The target was a STAS/SEC14 domain-containing protein from Gammaproteobacteria.

Target sequence: MSEGHGQCFVSVDDNIVYIKSVGAFNLEGMIKATQDIKSAVLTLDNNSFKLLADYTELEGATPEAFDYLDDFNVWLNKQNLIAKAVVISSAITLTILGQQVPTRKLQNDKNFRTKDEALEWLLQQD

Starting nanobody, numbered sequentially along the chain: DVQLQASGGGSVQAGGSLRLSCVASQNISEFEAMGWYRQVPGSQRERVALIGTFFTSYAGSVEGRFTISRDNAKNSIYLQMNNLKPEDSAVYYCRAVNGDSYWGQGTQVTVSS

Here is the predicted structure of the unmutated complex.
Amino acid sequence: MSEGHGQCFVSVDDNIVYIKSVGAFNLEGMIKATQDIKSAVLTLDNNSFKLLADYTELEGATPEAFDYLDDFNVWLNKQNLIAKAVVISSAITLTILGQQVPTRKLQNDKNFRTKDEALEWLLQQD
Amino acid sequence: DVQLQASGGGSVQAGGSLRLSCVASQNISEFEAMGWYRQVPGSQRERVALIGTFFTSYAGSVEGRFTISRDNAKNSIYLQMNNLKPEDSAVYYCRAVNGDSYWGQGTQVTVSS
Repeated sequence: MSEGHGQCFVSVDDNIVYIKSVGAFNLEGMIKATQDIKSAVLTLDNNSFKLLADYTELEGATPEAFDYLDDFNVWLNKQNLIAKAVVISSAITLTILGQQVPTRKLQNDKNFRTKDEALEWLLQQD
Repeated sequence: DVQLQASGGGSVQAGGSLRLSCVASQNISEFEAMGWYRQVPGSQRERVALIGTFFTSYAGSVEGRFTISRDNAKNSIYLQMNNLKPEDSAVYYCRAVNGDSYWGQGTQVTVSS
């Protein structure tokens, strides 16, 4: 049995789901991460919500982990997600995400270099 | 139907501790998430702590003082509340979510100064 790799920290404050991804993800690690994100979203009772994704410590993922995330985004895009702010400082990581996770194109998302800028933008979304 | 039974409330002086328990009528591994909420008369119910499969999350006002935990064998979640303050006084409710939302009846916590 393959051990899960990659860490995803999830929290909820008001109507914002916060995630922070750390390290390199394999399939098992991505299954755990997306399960926690789903659980957090479900506690919001179909109300509109926002997502802040901190990818500043994301190191990558295996092809099958990216495929799983892309498929998970199909479910996420059907929820009442009104805005997603992504904190990312690596141009390489951003390019890989765009290539490997195309379902992001249907999200109202925006990339930021700092968490403060990301949160400021999220608070203005309706 | 899902039934949640909360217990463990009571009166305690500031700085004290209490442990809340919530027992579910079905296997709690079937829920996507569970949690504790609290309500003061005249206010809306507020989220205190959440537990999912692999995460916990806390309101800022209780972080570092409260700990949520789960025991699947006992179909229970718990809230360990340490260093209690008068502003923690409320009725505490447990909740379970699996697409639908289920609530327990609540247990009173009273913290005197």

Every structure and outcome here was a computed prediction, not a laboratory measurement.

## Candidate 1: Phe54 to Trp

The binder's Phe54, in CDR2, lay against the target's Lys32 and Asp36, and its backbone hydrogen-bonded to Asp36. Substituting Trp gave a predicted gain, and this candidate became the baseline. Trp54 kept those contacts and added the target's Gln35, probably because its larger ring covered more of the helix.

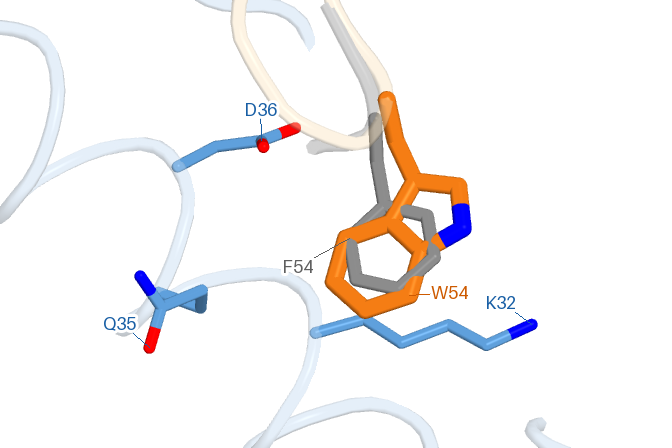
Phe54 to Trp beside the target's Lys32, Gln35 and Asp36, with the old side chain gray, the new one orange and target residues blue. The close-ups each come from a single predicted structure, whose polar contacts are dashed; the text counts only contacts that most of the models share.

## Candidate 2: Thr53 to Lys, Arg95 to Phe

Thr53, in CDR2, only grazed the target's Gln35 and Asp36. Arg95, in CDR3, rested against the target's Thr43, hydrogen-bonded to its backbone and formed a salt bridge with Asp45. Together the substitutions caused a large predicted loss, leaving no reliable binding pose. Phe could supply neither of arginine's polar interactions, a plausible cause, although Lys53 may also have contributed.

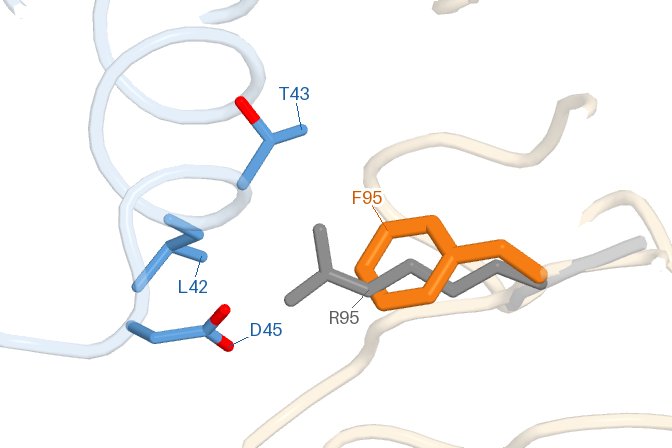
Arg95 to Phe, overlaid on the baseline pose, with the target's Leu42, Thr43 and Asp45.

## Candidate 3: Glu32 to Ile, Ser57 to Thr

The binder's Glu32, in CDR1, hydrogen-bonded to the target's Gln35 and, through a backbone bond, to Ser39, while touching Ser39 and Leu42. Ser57, in CDR2, sat against the target's Ser11 and hydrogen-bonded to the backbone of Val12. Predicted binding fell sharply, and the complex became uncertain. Both replacements branch near the backbone and might have crowded these sites, but their effects could not be separated.

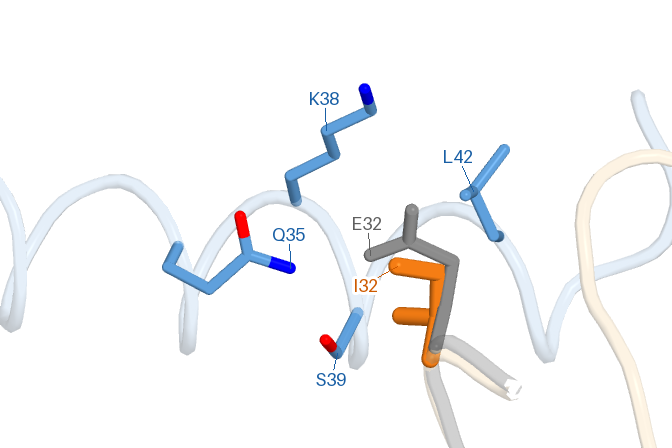
Glu32 to Ile, overlaid on the baseline pose, near the target's Gln35, Lys38, Ser39 and Leu42.

## Candidate 4: Phe55 to Trp, Val97 to Tyr

Phe55, in CDR2, spanned the target's strand residue Val10 and helix residues Asp36 and Ala40. Val97, in CDR3, touched the target's Leu42. Enlarging both was predicted to be strongly deleterious, and the binder could not be placed with confidence. Either new side chain may have outgrown the available space.

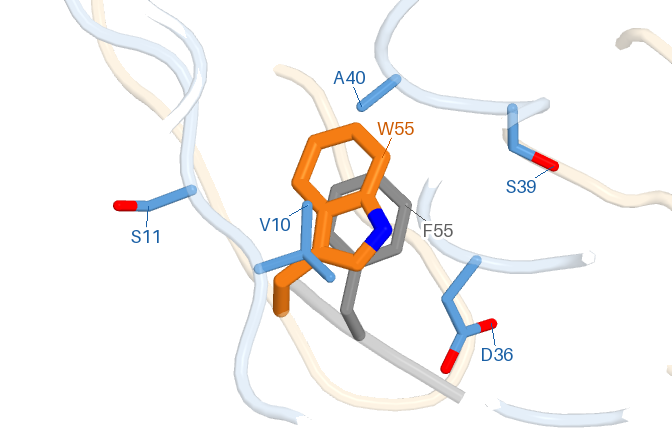
Phe55 to Trp among the target's Val10, Ser11, Asp36, Ser39 and Ala40.

## Candidate 5: Phe55 to Tyr

This substitution added only a hydroxyl to the ring that touched the target's Val10, Asp36 and Ala40. The modelled interaction became much weaker, with no dependable pose. The space between strand and helix may have offered the hydroxyl neither room nor a hydrogen-bonding partner, making it costly to bury.

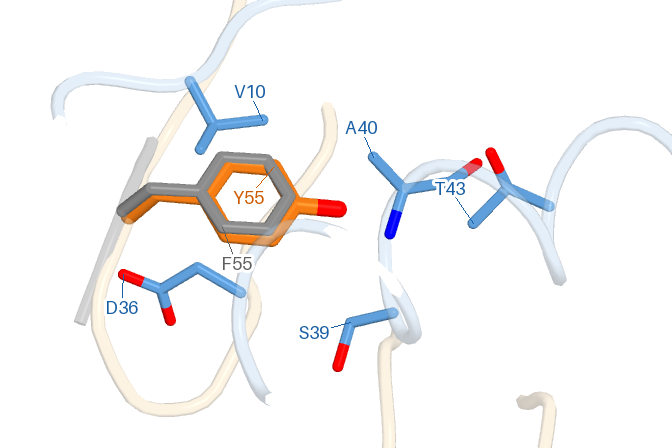
Phe55 to Tyr with the target's Val10, Asp36, Ser39, Ala40 and Thr43.

## Candidate 6: Leu50 to Val

Leu50, in CDR2, bridged the target's Val12 on the strand and Thr43 on the helix. Shortening it to Val was expected to hurt greatly, and no convincing complex emerged. Val is also hydrophobic, so the likely problem was shape: it may not have reached both partners.

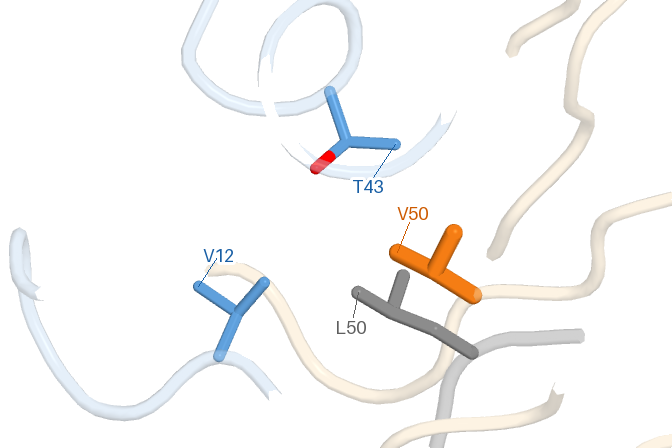
Leu50 to Val beside the target's Val12 and Thr43.

## Candidate 7: Phe55 to Asn

A small amide replaced the ring lying against the target's Val10, Asp36 and Ala40. A large predicted loss followed, and the binder's position was unresolved. Asn probably left space unfilled while bringing polar atoms next to the nonpolar Val10 and Ala40.

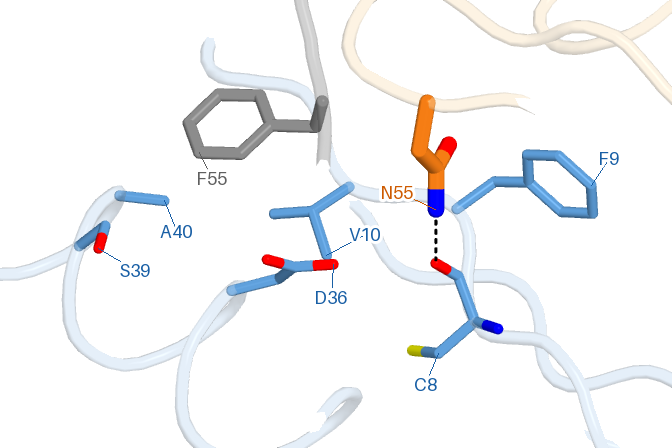
Phe55 to Asn with the target's Cys8, Phe9, Val10, Asp36, Ser39 and Ala40.

## Candidate 8: Ser101 to Arg

Ser101, in CDR3, made only marginal contact with the target's Asp45. With Arg there, predicted binding was reduced. Arg101 lay against Asp45, formed a salt bridge with it and hydrogen-bonded to the backbone of the target's Leu42, but the binder's Arg95 lost its packing against Thr43. The two arginines may have competed for one site, so added contacts did not mean a better design.

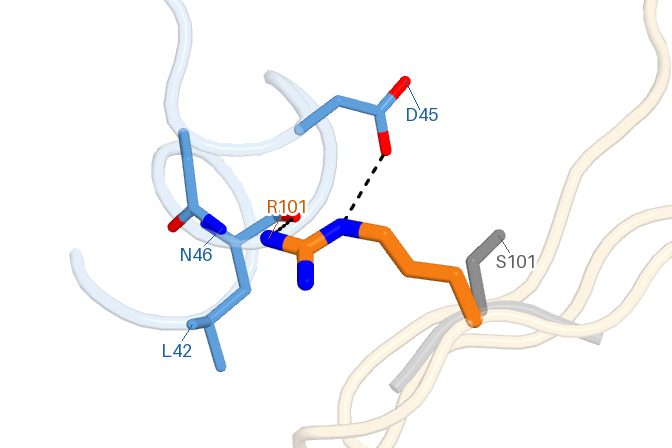
Ser101 to Arg near the target's Leu42, Asp45 and Asn46.

## Candidate 9: Thr53 to Ile, Gly99 to Phe

Thr53 brushed the target's Gln35 and Asp36, and Gly99, in CDR3, just reached its Leu42. The pair was predicted to be highly deleterious, yielding no trustworthy pose. Such faint original contacts did not explain the result. Glycine permits unusual backbone angles, so replacing it may have reshaped the loop, though Ile53 could equally have been responsible.

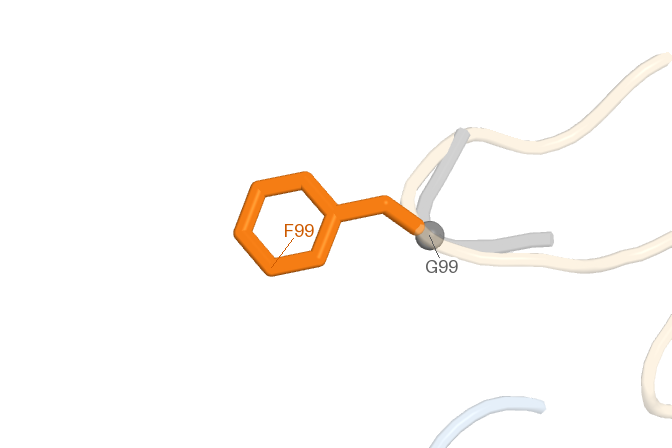
Gly99 to Phe, overlaid on the baseline pose, with no target residue close enough to be drawn.

## Candidate 10: Trp54 to Asp

The baseline's Trp54 covered the target's Lys32, Gln35 and Asp36, with a backbone hydrogen bond to Asp36. Asp made the modelled interaction far weaker and the docking uncertain. Although it might have paired with Lys32, it removed the aromatic surface and put a negative charge near Asp36, both probably unfavorable.

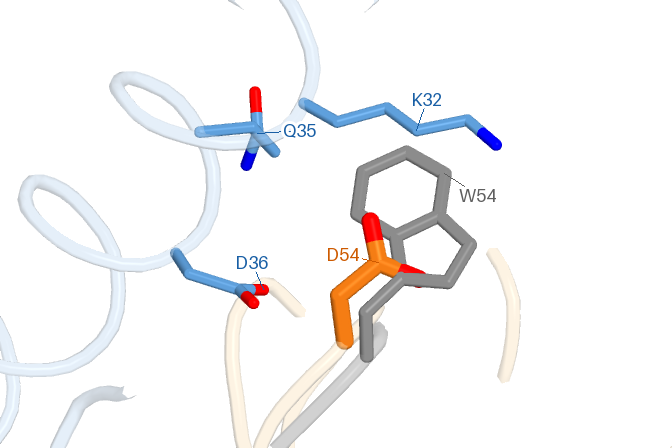
Trp54 to Asp, overlaid on the baseline pose, with the target's Lys32, Gln35 and Asp36.

## Candidate 11: Phe55 to Lys

Here a flexible, positively charged chain replaced the ring contacting the target's Val10, Asp36 and Ala40. Predicted binding was greatly reduced, and no pose was well supported. Any attraction to Asp36 apparently could not make up for losing the ring and bringing a charge into a partly nonpolar site.

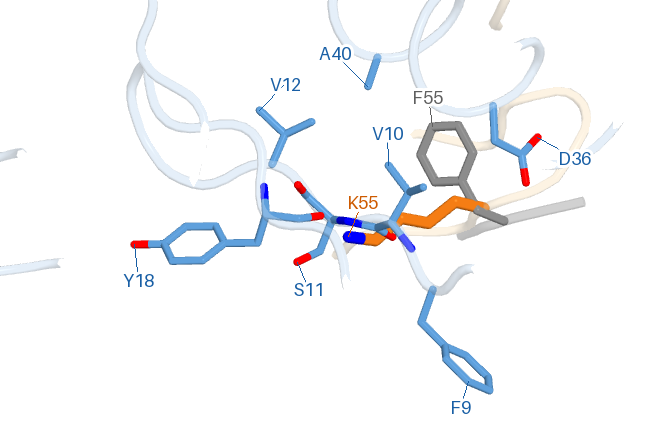
Phe55 to Lys, overlaid on the baseline pose, among the target's Phe9, Val10, Ser11, Val12, Tyr18, Asp36 and Ala40.

## Candidate 12: Arg95 to Gln

Arg95 engaged both the side chain and backbone of the target's Thr43 and paired with Asp45. Changing it alone to Gln produced a large predicted loss, without a credible complex. Gln can donate hydrogen bonds but is shorter and neutral, which suggested that arginine's reach and charge mattered, consistent with candidate 2.

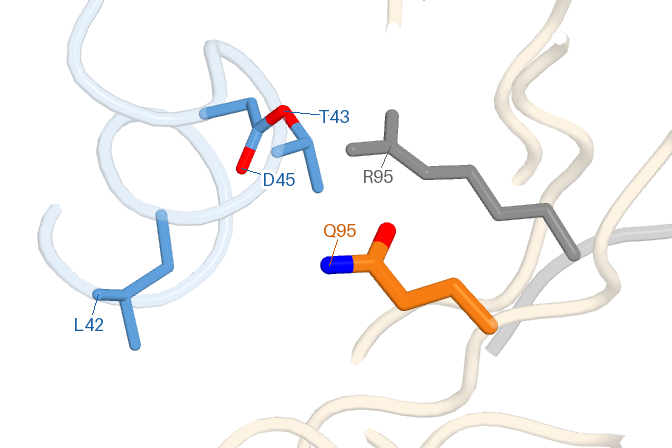
Arg95 to Gln beside the target's Leu42, Thr43 and Asp45.

## Candidate 13: Leu50 to Met

Met offered a longer, unbranched chain where Leu50 touched the target's Val12 and Thr43. This was expected to hurt badly, and the binding arrangement was left in doubt. Since Val had also fared poorly, the site seemed to need leucine's particular shape as well as its hydrophobicity.

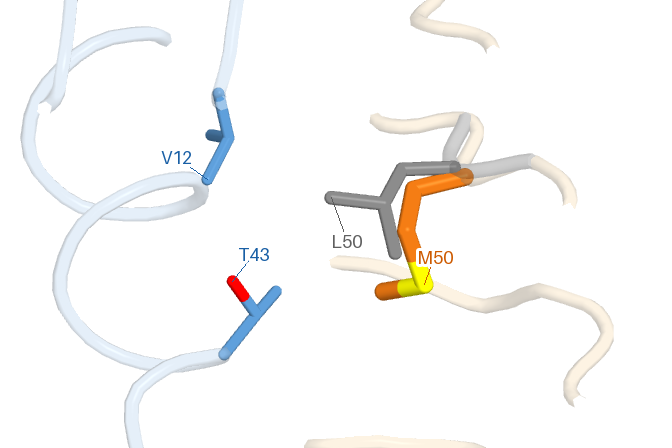
Leu50 to Met, overlaid on the baseline pose, with the target's Val12 and Thr43.

## Candidate 14: Glu32 to His

The binder's Glu32 hydrogen-bonded to the target's Gln35 and Ser39 and leaned against Ser39 and Leu42. His brought a steep predicted loss, with no reliable placement. It can also form hydrogen bonds, but its rigid ring may have fitted poorly against the helix.

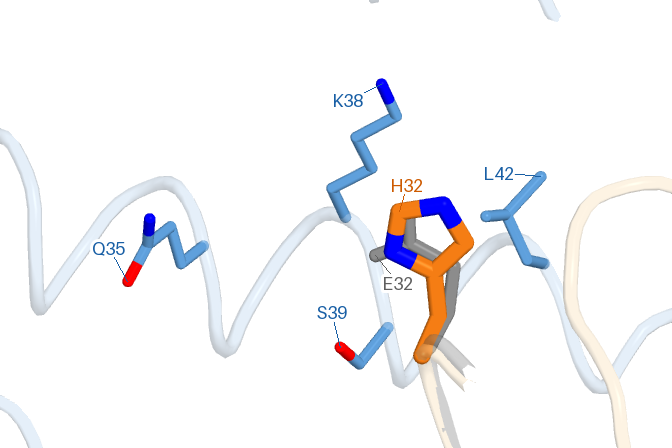
Glu32 to His near the target's Gln35, Lys38, Ser39 and Leu42.

## Candidate 15: Ser57 to Leu

Ser57 lay beside the target's Ser11 and hydrogen-bonded to the backbone of Val12. With Leu, the modelled interaction weakened greatly and the pose became unreliable. A bulky side chain lacking a hydroxyl probably could not make the same close, polar approach to the strand.

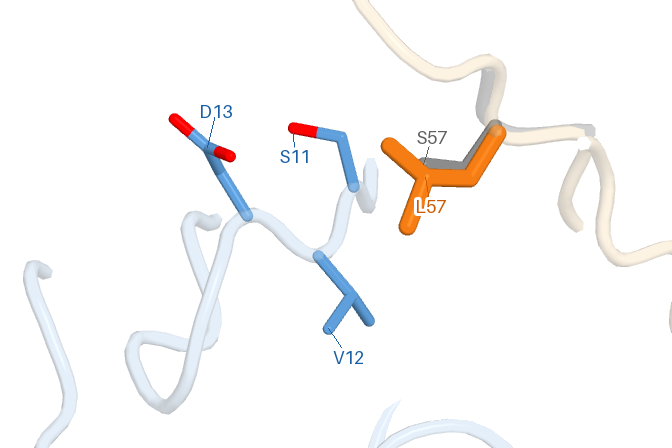
Ser57 to Leu, overlaid on the baseline pose, beside the target's Ser11, Val12 and Asp13.

## Candidate 16: Phe55 to Leu

Leu kept a hydrophobic side chain at the position touching the target's Val10, Asp36 and Ala40. It was predicted to be severely deleterious, and no believable pose was found. Taken with the Tyr, Asn and Lys results, this implied that the site favored a flat, nonpolar ring of phenylalanine's size.

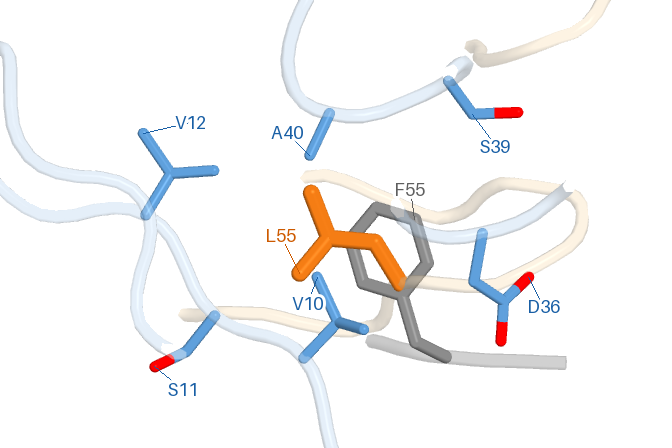
Phe55 to Leu, overlaid on the baseline pose, with the target's Val10, Ser11, Val12, Asp36, Ser39 and Ala40.

## Candidate 17: Glu32 to Asn

A shorter, neutral amide replaced the binder's Glu32, which contacted the target's Gln35, Ser39 and Leu42. Predicted binding improved, and this candidate became the baseline, still carrying Trp54. Asn32 kept the backbone hydrogen bond to Ser39 and the packing against Ser39 and Leu42, but lost the bond to Gln35, so contacts alone did not explain the gain. It may have helped to remove a negative charge near the target's Asp36 without adding the bulk of His.

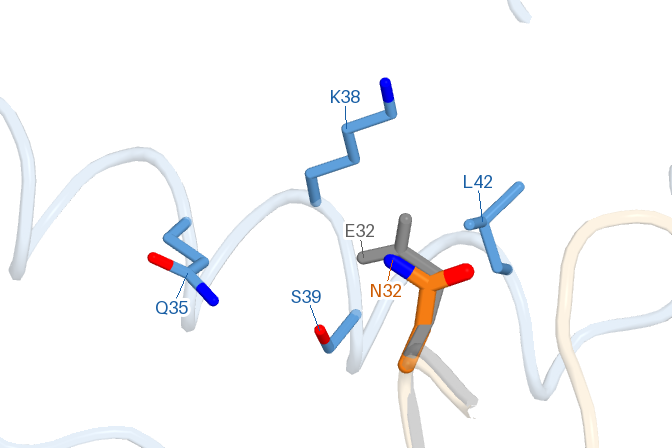
Glu32 to Asn with the target's Gln35, Lys38, Ser39 and Leu42.

## Candidate 18: Ala33 to Val, Trp54 to Phe

The binder's Ala33, in CDR1, scarcely reached the target's Ser39 and Thr43. Trp54, here returned to the original Phe, lay against the target's Lys32, Gln35 and Asp36, with a backbone hydrogen bond to Asp36. The pair gave a predicted gain and was carried forward.

The pose shifted. Val33 now pressed against Ser39 and Thr43, while Phe54 left the helix for the target's strand residue Phe9. The binder's Asn32 gained packing against Gln35 and hydrogen bonds to Gln35 and Asp36, giving up its backbone bond to Ser39 and its contact with Leu42. The framework residue Arg47 stopped packing against the target's Val12. Fuller contact with the helix and the new aromatic pairing may both have helped, but neither substitution was tested alone on this baseline.

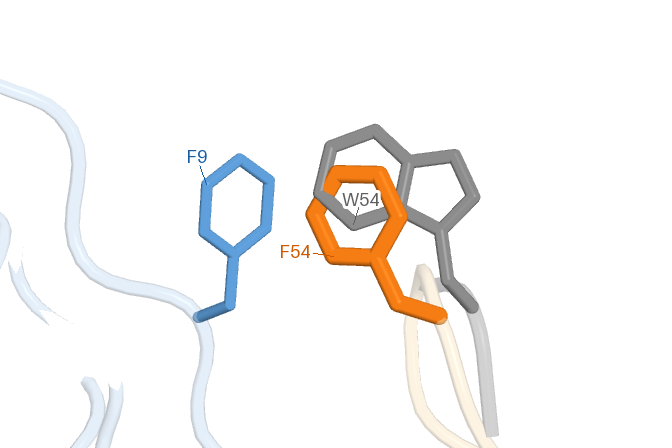
Trp54 to Phe beside the target's Phe9, with the previous binder overlaid on the new pose.

## What the target favored

Candidate 18 was the best design, with a confidently modelled interface and a large predicted gain over the start. Its only net substitutions were Glu32 to Asn and Ala33 to Val.

Final sequence: DVQLQASGGGSVQAGGSLRLSCVASQNISEFNVMGWYRQVPGSQRERVALIGTFFTSYAGSVEGRFTISRDNAKNSIYLQMNNLKPEDSAVYYCRAVNGDSYWGQGTQVTVSS

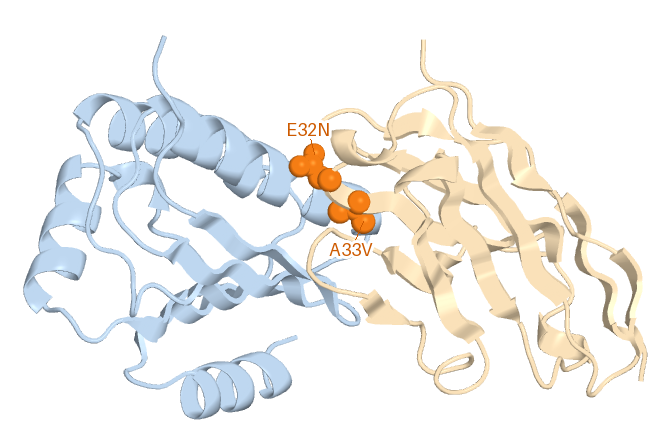
The whole final complex, with the target pale blue, the binder pale orange and side chains that differ from the start as orange spheres.

The predictions favored a binder that held a strand and a helix together. Along the target's strand and adjoining loop, the binder's Phe54 met Phe9, Phe55 lay against Ser11 and Val12, and Ser57 and Arg47 hydrogen-bonded to the backbones of Val12 and Asp14, respectively. Leu50 bridged Val12 and the helix residue Thr43.

Along the target's helix, the binder's Asn32 hydrogen-bonded to Gln35, Asp36 and Ser39, while Val33 covered Ser39 and Thr43, and Val97 covered Ser39 and Leu42. Backbone hydrogen bonds linked the binder's Asn98 to Gln35 and its Gly99 to Lys38 and Ser39. At the helix end, the binder's Tyr37 bonded to the backbone of Thr43, and Arg95 bonded to that of Leu42 while keeping its salt bridge with Asp45.

In the binder, the predictions therefore favored Leu at 50, an aromatic ring at 54, specifically Phe at 55, a small polar residue at 57, Arg at 95 and a compact neutral amide at 32. Val at 33 was supported only together with Phe54. They disfavored reshaping 50 or 55, Asp at 54, bulk at 32 or 57, loss of charge at 95, and a second arginine at 101. These limits were all found before the pose shifted, and changes at 53, 97 and 99 appeared only in pairs with large predicted losses, so their individual tolerances remained unknown.